# Reading a nanobody's interface with a BTB domain, swap by swap

A phenylalanine juts from a strand of our target, a BTB domain-containing protein from jawed vertebrates (Gnathostomata). Its aromatic ring lies in a mixed neighborhood of acidic side chains, polar loops and helices. That surface is the site for the nanobody (VHH) in this ranked series of variants.

Target sequence: MQYSHHCEHLLERLNKQREAGFLCDCTIEIGEFQFKAHRNVLASFSEYFGAIYRSTSENNVFLDQSQVKADGFQKLLEFIYTGTLNLDRDI

Starting nanobody: QVQLQESGGGLVQAGGSLRLSCAASGFTFSTYQMGWYRQAPGKEREFVAAITSTGRTLYADSVKGRFTISRDNAKNTVYLQMNSLKPEDTAVYYCAALPFEGFIFPPYWGQGTQVTVSS

This is the structural model for those sequences.
Amino acid sequence: MQYSHHCEHLLERLNKQREAGFLCDCTIEIGEFQFKAHRNVLASFSEYFGAIYRSTSENNVFLDQSQVKADGFQKLLEFIYTGTLNLDRDI
Amino acid sequence: QVQLQESGGGLVQAGGSLRLSCAASGFTFSTYQMGWYRQAPGKEREFVAAITSTGRTLYADSVKGRFTISRDNAKNTVYLQMNSLKPEDTAVYYCAALPFEGFIFPPYWGQGTQVTVSS
């Protein structure tokens, strides 16, 4: 096992947890769509989420669907957890 | 170019009120989520309040019931009404605009306005 792949291995396992809903402690709402995730993963990637979760105990946050499409957020979430953007799902 | 300019800060006694304004330009204001953040010396910038294009609001626990965020899309302006001010509210207050990609990158920030609450 190479140390250079440690980060990829960790993210892969966290992504499987997200897909299963395991240990997910936050929900992002966009219109009628909901996305479960881990606060610490989102906050580590994004200062926006970091600032929100430091300041409020709300488990659910919502995003403005006039700016953020559910399909776009799904791709962002996959990128946050994998470092990889899968475009084949949108063609 | 995105520009955010805060105003309305100042010195106020505890229990007093201030109203902050943020004039915005360089983007389609009516479709953006807007927010207020603050930073006290030696501390990280913290979330205060946010408002969506449709008027949904979110507040930090520390300001719920005392602060009200609002927006006027005709004037491209977001407001923060701050009531029952406490010395702990002393900070530089920043207006923020969240772009579509702001979940990857930081919000657009204003230059800040100082609020000082004396006991």
């Amino acid at each position: 096992m190479q140390y250079s792949h440690h980060c990829e291995h960790l993210l892969e396992r966290l992504n499987k947890q997200r897909e299963a809903g395991f240990l997910c402690d936050c929900t992002i709402e966009i219109g009628e769509f909901q996305f479960k995730a881990h606060r610490n993963v989102l906050a580590s990637f994004s200062e926006y989420f970091g600032a929100i979760y430091r300041s409020t105990s709300e488990n659910n946050v919502f995003l403005d669907q006039s700016q953020v499409k559910a399909d776009g957020f799904q791709k962002l979430l996959e990128f946050i957890y994998t470092g990889t953007l899968n475009l084949d799902r949108d063609i | 170019q995105v520009q955010l300019q805060e105003s309305g800060g100042g010195l106020v006694q505890a229990g007093g009120s201030l109203r902050l304004s943020c004039a915005a330009s360089g983007f389609t204001f009516s479709t953006y989520q807007m927010g207020w953040y603050r930073q006290a010396p030696g501390k990280e910038r913290e979330f205060v309040a946010a408002i969506t294009s449709t008027g949904r609001t979110l507040y930090a626990d520390s300001v719920k019931g005392r602060f009200t965020i609002s927006r006027d899309n005709a004037k491209n302006t977001v407001y923060l009404q701050m009531n029952s001010l406490k010395p702990e509210d002393t900070a530089v207050y920043y207006c923020a605009a969240l772009p579509f990609e702001g979940f990857i990158f930081p919000p657009y920030w204003g230059q800040g306005t100082q609020v000082t609450v004396s006991s």

All structures and binding effects here are computed rather than measured, so they may be mistaken. Each variant is compared with the baseline, the best design up to that point. Residues are numbered sequentially along each chain, with no antibody numbering scheme, and every swap is in the nanobody.

At the start, all three binding loops (CDR1, CDR2 and CDR3) meet the target, as does part of the framework.

## 1. Thr57 to Tyr and Leu58 to Val

In CDR2, Thr57 grazes the target's Phe62, while Leu58 rests against target Ile52 and Glu58. Swapping them for tyrosine and valine is predicted to impair binding. No reliable pose emerges. Valine may be too short or tyrosine too bulky, but the pair cannot separate those possibilities.

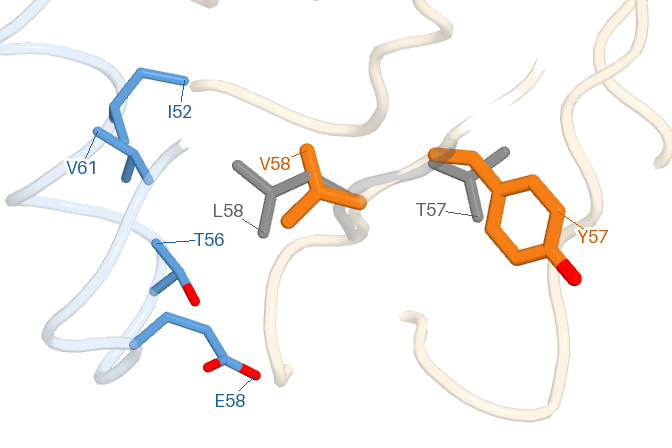
Thr57 to Tyr and Leu58 to Val are laid onto the earlier pose, with old side chains gray, new ones orange, and target Ile52, Thr56, Glu58 and Val61 blue. The close-ups each come from a single predicted structure, whose polar contacts are dashed; the text counts only contacts that most of the models share.

## 2. Gln33 to Ser

Gln33 in CDR1 hydrogen-bonds to target Tyr48 through its side chain and to target Gln67 through its backbone. With serine here, computed binding goes down. The complex is too uncertain to inspect, though serine plausibly lacks the reach to replace glutamine's amide.

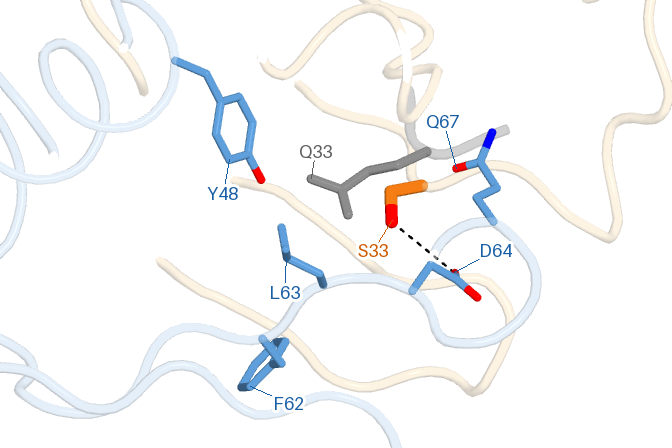
Gln33 to Ser is shown with target Tyr48, Phe62, Asp64 and Gln67.

## 3. Gln33 to Glu

The same glutamine, partner of target Tyr48, now becomes the similarly shaped glutamate. Predicted affinity is lower, again without a trustworthy pose. Length alone seems insufficient: glutamate gives up the amide's hydrogen-bond donor and would put a negative charge near target Asp64.

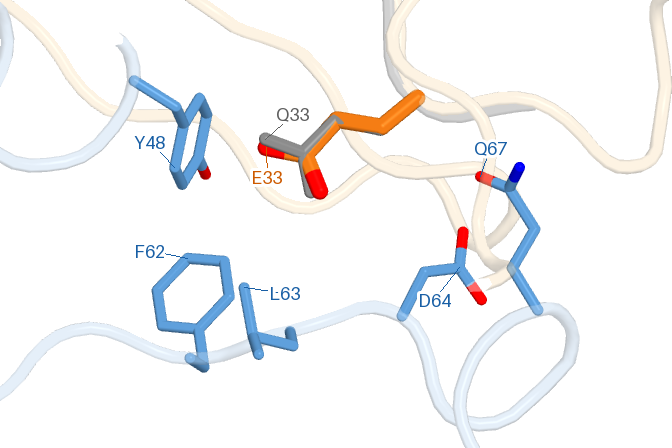
Gln33 to Glu is overlaid on the earlier pose beside target Tyr48, Asp64 and Gln67.

## 4. Pro99 to Ser

Pro99 in CDR3 makes only glancing contact with target Gln67. Serine is predicted to improve binding, and this variant becomes the baseline. Ser99 has no consistent partner on the target, so contacts do not explain the gain. Removing proline's ring may let the loop settle more comfortably.

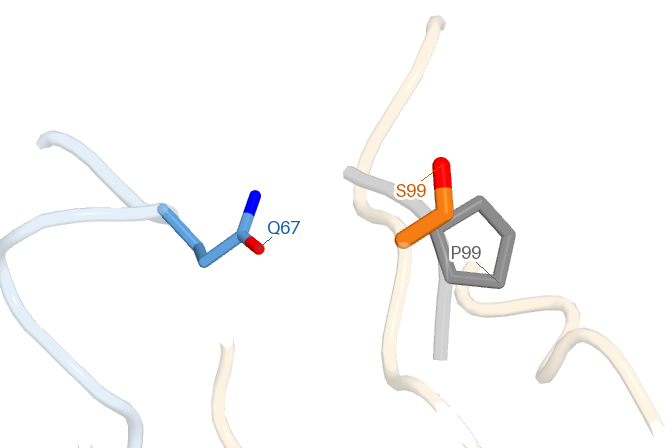
Pro99 to Ser appears next to target Gln67.

## 5. Arg56 to Leu and Phe100 to Tyr

In the new baseline, Arg56 of CDR2 forms a salt bridge with target Glu29 and leans on target Phe62. Phe100 of CDR3 contacts target Val68. With leucine and tyrosine in their places, computed binding goes down sharply, and the nanobody cannot be placed with confidence. Leucine cannot make the salt bridge, a likely cost, although tyrosine's added hydroxyl could also contribute.

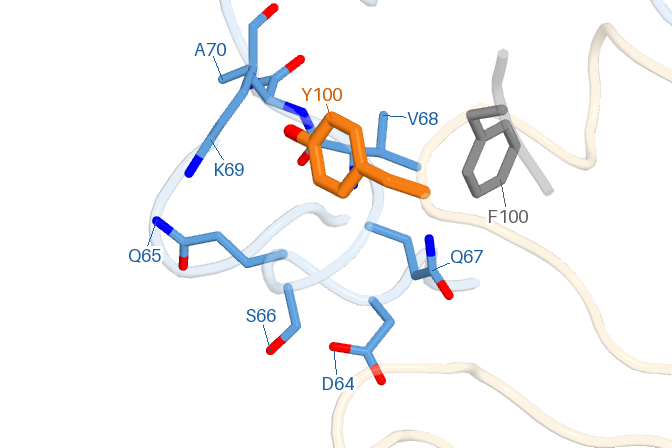
Phe100 to Tyr is laid onto the earlier pose along the target stretch from Asp64 to Ala70.

## 6. Ser53 to Thr and Arg56 to Gly

Ser53 in CDR2 hydrogen-bonds to Asp64 and Ser66 in a target loop. It gains a methyl group, while Arg56 loses the whole side chain that meets target Glu29 and Phe62. This variant is expected to be a much weaker binder. Its pose is unresolved, and either the missing arginine or crowding by threonine could be responsible.

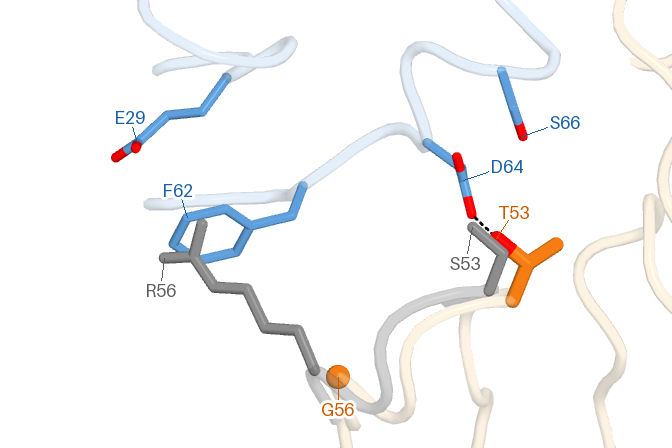
Ser53 to Thr and Arg56 to Gly are shown with target Glu29, Phe62, Asp64 and Ser66.

## 7. Leu98 to Ile

Leu98 in CDR3 sits against Tyr48 on a target helix. Isoleucine is predicted to be neutral, so the baseline keeps leucine. Ile98 meets the same ring, suggesting that this hydrophobic contact tolerates a change in branching.

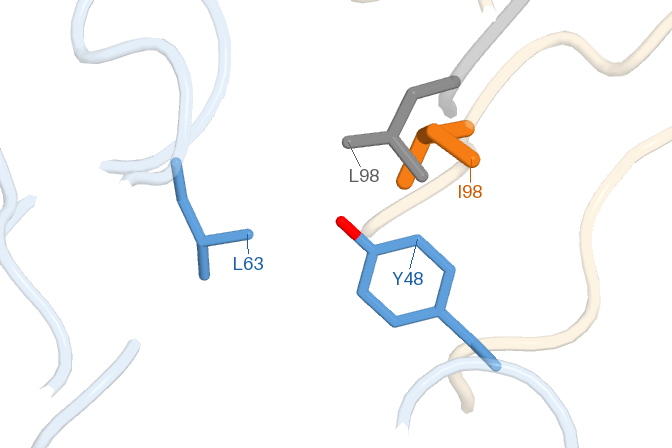
Leu98 to Ile is drawn beside target Tyr48 and Leu63.

## 8. Ser53 to Gly

Ser53 bonds to target Asp64 and Ser66 with its hydroxyl, and to Asp64 with its backbone too. Trimming it to glycine is predicted to be deleterious. The backbone bond survives, but the side-chain bonds vanish. The hydroxyl probably earns its place, though glycine's extra flexibility may add to the cost.

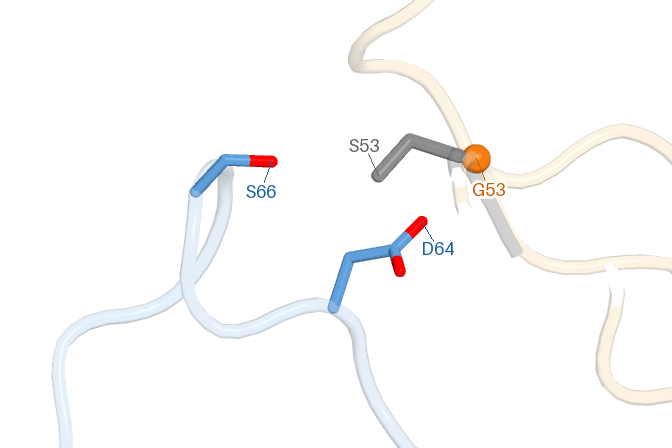
Ser53 to Gly appears with target Asp64 and Ser66.

## 9. Thr54 to Asp and Phe103 to Gly

Thr54 in CDR2 has no lasting contact with the target, whereas Phe103 in CDR3 lies against target Leu76 and Leu85. With aspartate and glycine, predicted affinity is higher, and both swaps join Ser99 in the baseline.

Asp54 finds no stable partner, and Gly103 only brushes target Leu76, so the contacts offer no clear explanation. Glycine might allow CDR3 to rearrange, but neither swap can be credited alone.

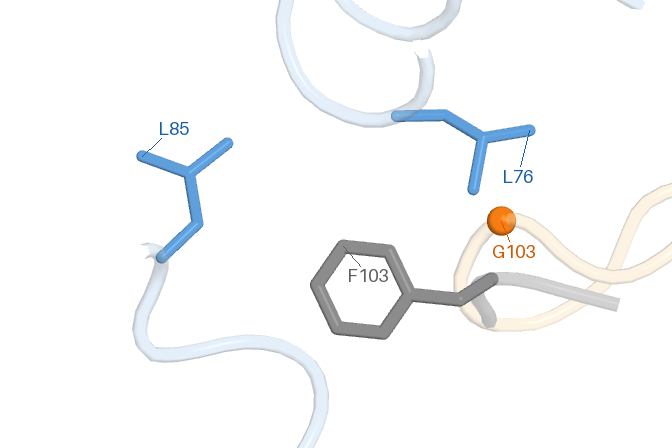
Phe103 to Gly is shown near target Leu76 and Leu85.

## 10. Gly55 to Arg and Gly102 to Asp

Two glycines without regular target contacts, one in CDR2 and one in CDR3, acquire charged side chains. The pair is predicted to impair binding. Neither new residue engages the target, although the nanobody's Phe100 gains a contact with target Leu76. The cost may lie in loop shape, since glycine allows backbone angles that other residues resist.

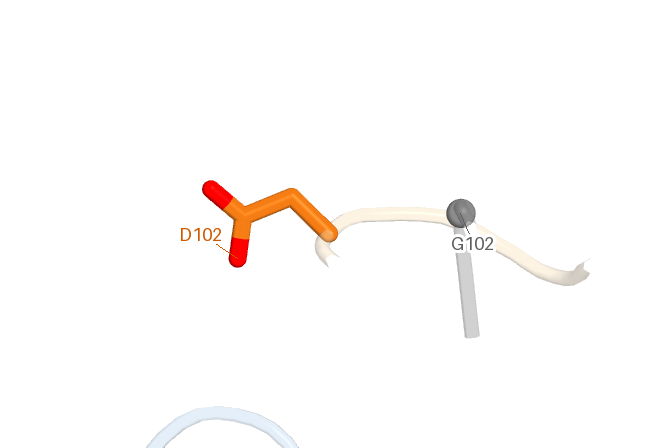
Gly102 to Asp is shown with no target residue close enough to draw.

## 11. Ser99 to Thr

Ser99 in CDR3 now lightly touches target Gln67. Swapping it for threonine leaves computed binding about the same, and serine stays. Thr99 makes the same faint contact, so its extra methyl group apparently has little to do.

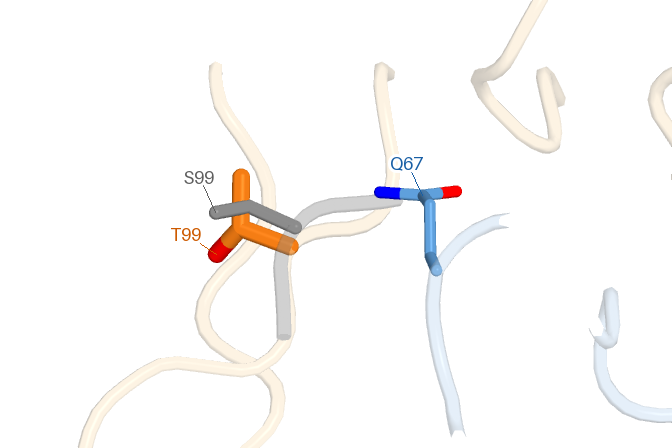
Ser99 to Thr is drawn beside target Gln67.

## 12. Arg56 to Met

Arg56, still paired with target Glu29 and resting on target Phe62, is replaced on its own. Predicted affinity is far lower, and no dependable pose is found. Methionine is long and flexible but uncharged, which suggests that arginine's charged tip supplies something a hydrophobic chain cannot.

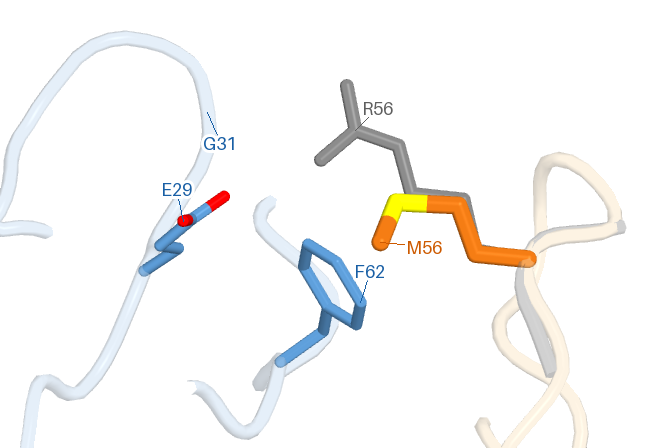
Arg56 to Met is overlaid on the earlier pose with target Glu29, Gly31 and Phe62.

## 13. Pro106 to Ser

Pro106, late in CDR3, makes no persistent contact with the target. The serine variant is expected to be a stronger binder and becomes the baseline. Ser106 also stays out of contact, but elsewhere in the loop Phe100 picks up target Leu76 while Phe105 lets go of target Phe73. The benefit therefore looks indirect, perhaps a change in how the loop presents its aromatic rings.

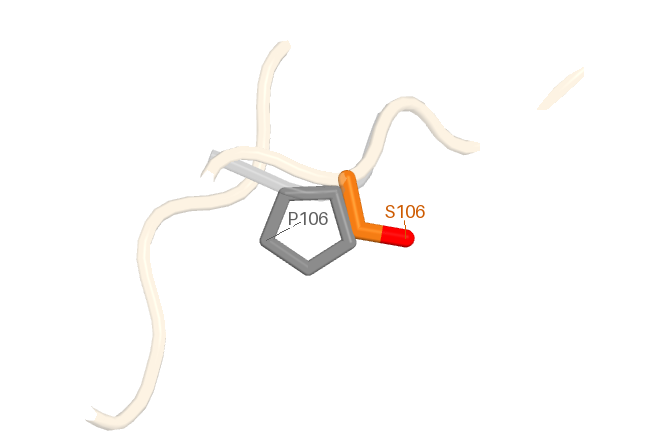
Pro106 to Ser appears with no target residue within drawing range.

## 14. Tyr59 to Phe

Tyr59 in CDR2 uses its backbone to hydrogen-bond to target Thr56. Removing its hydroxyl is predicted to be neutral, and the swap is not carried forward. Phe59 keeps the bond, as one would expect of a main-chain interaction.

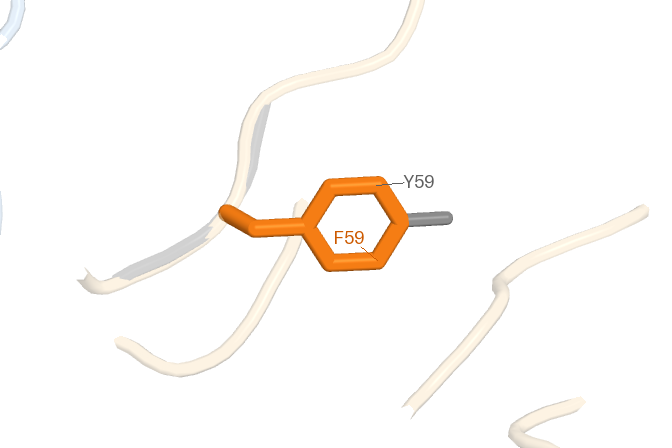
Tyr59 to Phe is shown without target residues, none being near enough to draw.

## 15. Gln33 to Phe and Asp54 to Tyr

In this baseline, Gln33 touches target Phe62 and hydrogen-bonds to the target's Tyr48, Gln67 and Asp64 backbone. Asp54 just skims target Gln65. Making both positions aromatic is predicted to be strongly deleterious.

Phe33 lies against target Phe62, Leu63 and Asp64 and keeps its backbone bond to Gln67, but the amide's bonds are gone. Tyr54 meets target Asp64, and the nanobody's Asp61 loses its packing against target Ser57. The new contacts seem a poor trade for the hydrogen bonds, though the blame may be shared between the swaps.

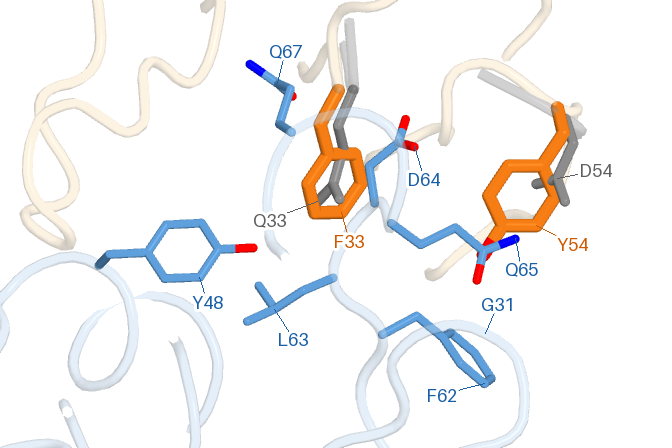
Gln33 to Phe and Asp54 to Tyr are shown among target Tyr48, Phe62, Leu63, Asp64, Gln65 and Gln67.

## 16. Ser53 to Tyr

Ser53, the small partner of target Asp64 and Ser66, gives way to a much larger hydroxyl-bearing residue. Computed binding goes down steeply. Tyr53 presses against Asp64 without any of serine's hydrogen bonds, and the nanobody's Gln33 loses its hold on target Phe62 and the Asp64 backbone. The ring probably carries its hydroxyl too far out and disturbs the neighboring fit.

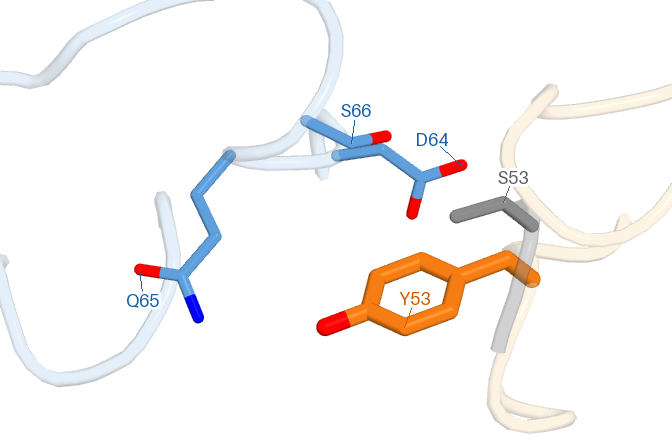
Ser53 to Tyr is drawn with target Asp64, Gln65 and Ser66.

## 17. Gln33 to Tyr and Arg56 to Phe

Gln33 and Arg56 both touch target Phe62, and their polar partners include target Tyr48 and Glu29, respectively. With aromatic rings at both positions, the nanobody is expected to be a far weaker binder. No convincing pose is available, but the result fits the single swaps that point to a need for the amide and the positive charge.

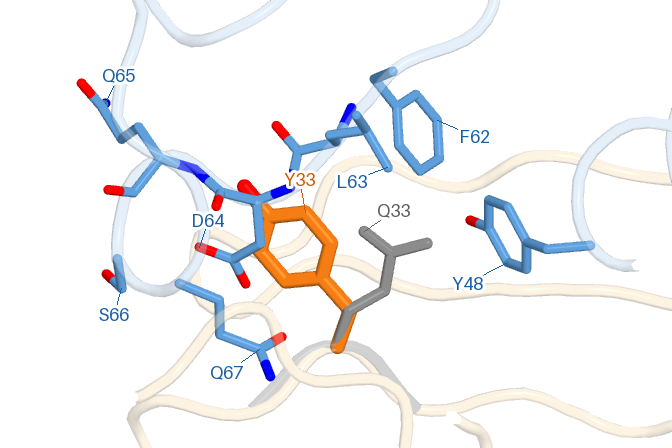
Gln33 to Tyr is laid onto the earlier pose near target Tyr48, Phe62, Asp64 and Gln67.

## 18. Leu58 to Trp

Leu58 in CDR2 now nestles against the target's Glu58, Val61 and Phe62. Tryptophan is predicted to impair binding severely. Of those partners it keeps only Phe62, and the nanobody's Gln33 loses target Tyr48, Phe62 and Gln67. Fresh contacts appear, including a hydrogen bond from nanobody Tyr32 to target Gln67, but evidently do not compensate. The large ring seems to push the interface out of alignment.

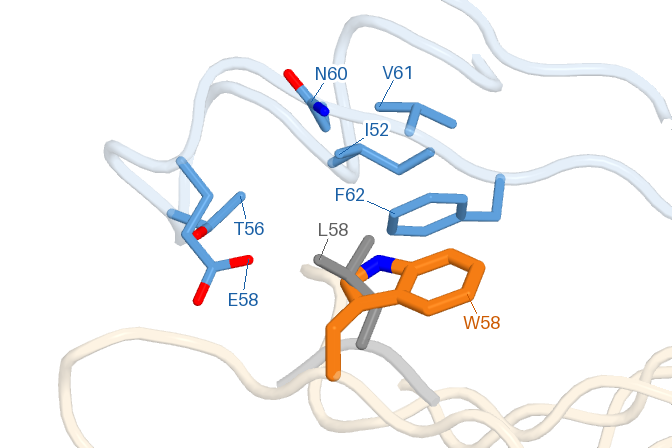
Leu58 to Trp is shown with target Ile52, Glu58, Val61 and Phe62.

## 19. Leu58 to Phe

A smaller aromatic ring takes leucine's place against target Glu58, Val61 and Phe62. Predicted affinity is again much lower. Phe58 retains only Phe62, while the nanobody's Gln33 and Thr52 both lose that residue, and Gln33 drops its bond to target Gln67. Nanobody Lys64 and Phe105 gain packing with target Glu58 and Phe73, respectively. Even so, a single ring appears too bulky or too rigid for this spot.

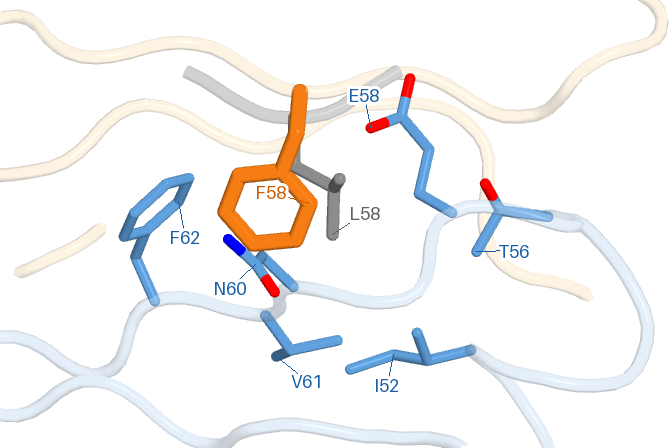
Leu58 to Phe appears among target Ile52, Glu58, Val61 and Phe62.

## What this target wants from a binder

The best design overall is variant 13, which carries Thr54 to Asp, Pro99 to Ser, Phe103 to Gly and Pro106 to Ser. Its predicted affinity is far higher than that of the starting nanobody, and its interface is modelled with confidence.

Final sequence: QVQLQESGGGLVQAGGSLRLSCAASGFTFSTYQMGWYRQAPGKEREFVAAITSDGRTLYADSVKGRFTISRDNAKNTVYLQMNSLKPEDTAVYYCAALSFEGGIFSPYWGQGTQVTVSS

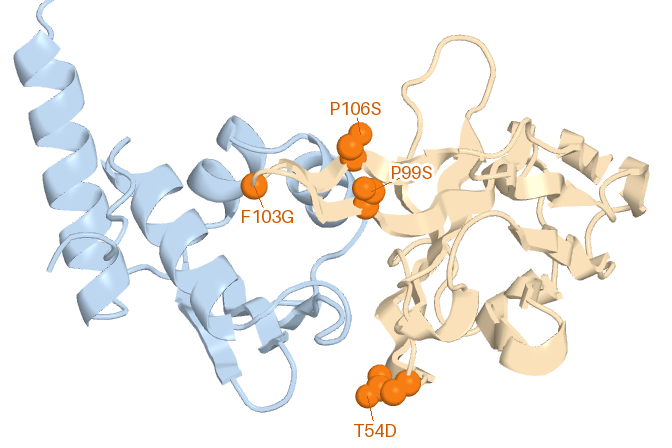
The whole final complex is shown with the target pale blue, the nanobody pale orange, and side chains that differ from the start as orange spheres.

The predictions favor a closely fitted set of side chains around the target's Phe62 and the loop that follows it. On the nanobody, that means glutamine at 33 to bond with target Tyr48 and the Asp64 backbone, and a small hydroxyl at 53 for target Asp64 and Ser66. It also means arginine at 56 to pair with target Glu29, and a medium-sized aliphatic residue, leucine, at 58.

In CDR3, the modelled interface is largely hydrophobic. Leucine or isoleucine at 98 covers target Tyr48, Phe100 meets target Val68 and Leu76, and Phe105 meets target Tyr48, Phe49 and Leu63. Serine is favored over proline at 99 and 106, probably through loop shape, while Asp54 and Gly103 are supported only as a pair. Threonine at 99 and phenylalanine at 59 are tolerated.

The framework adds salt bridges from Glu44 to target Arg54 and from Lys64 to target Glu58, with Phe47 and Asp61 gripping the region around target Ser55. No variant tests those positions.

The predictions argue against aromatic bulk at nanobody positions 53 and 58, replacing the amide at 33, removing the charge at 56, and putting charged residues in place of both Gly55 and Gly102. Here, a larger side chain that adds a contact can easily cost more by displacing its neighbors.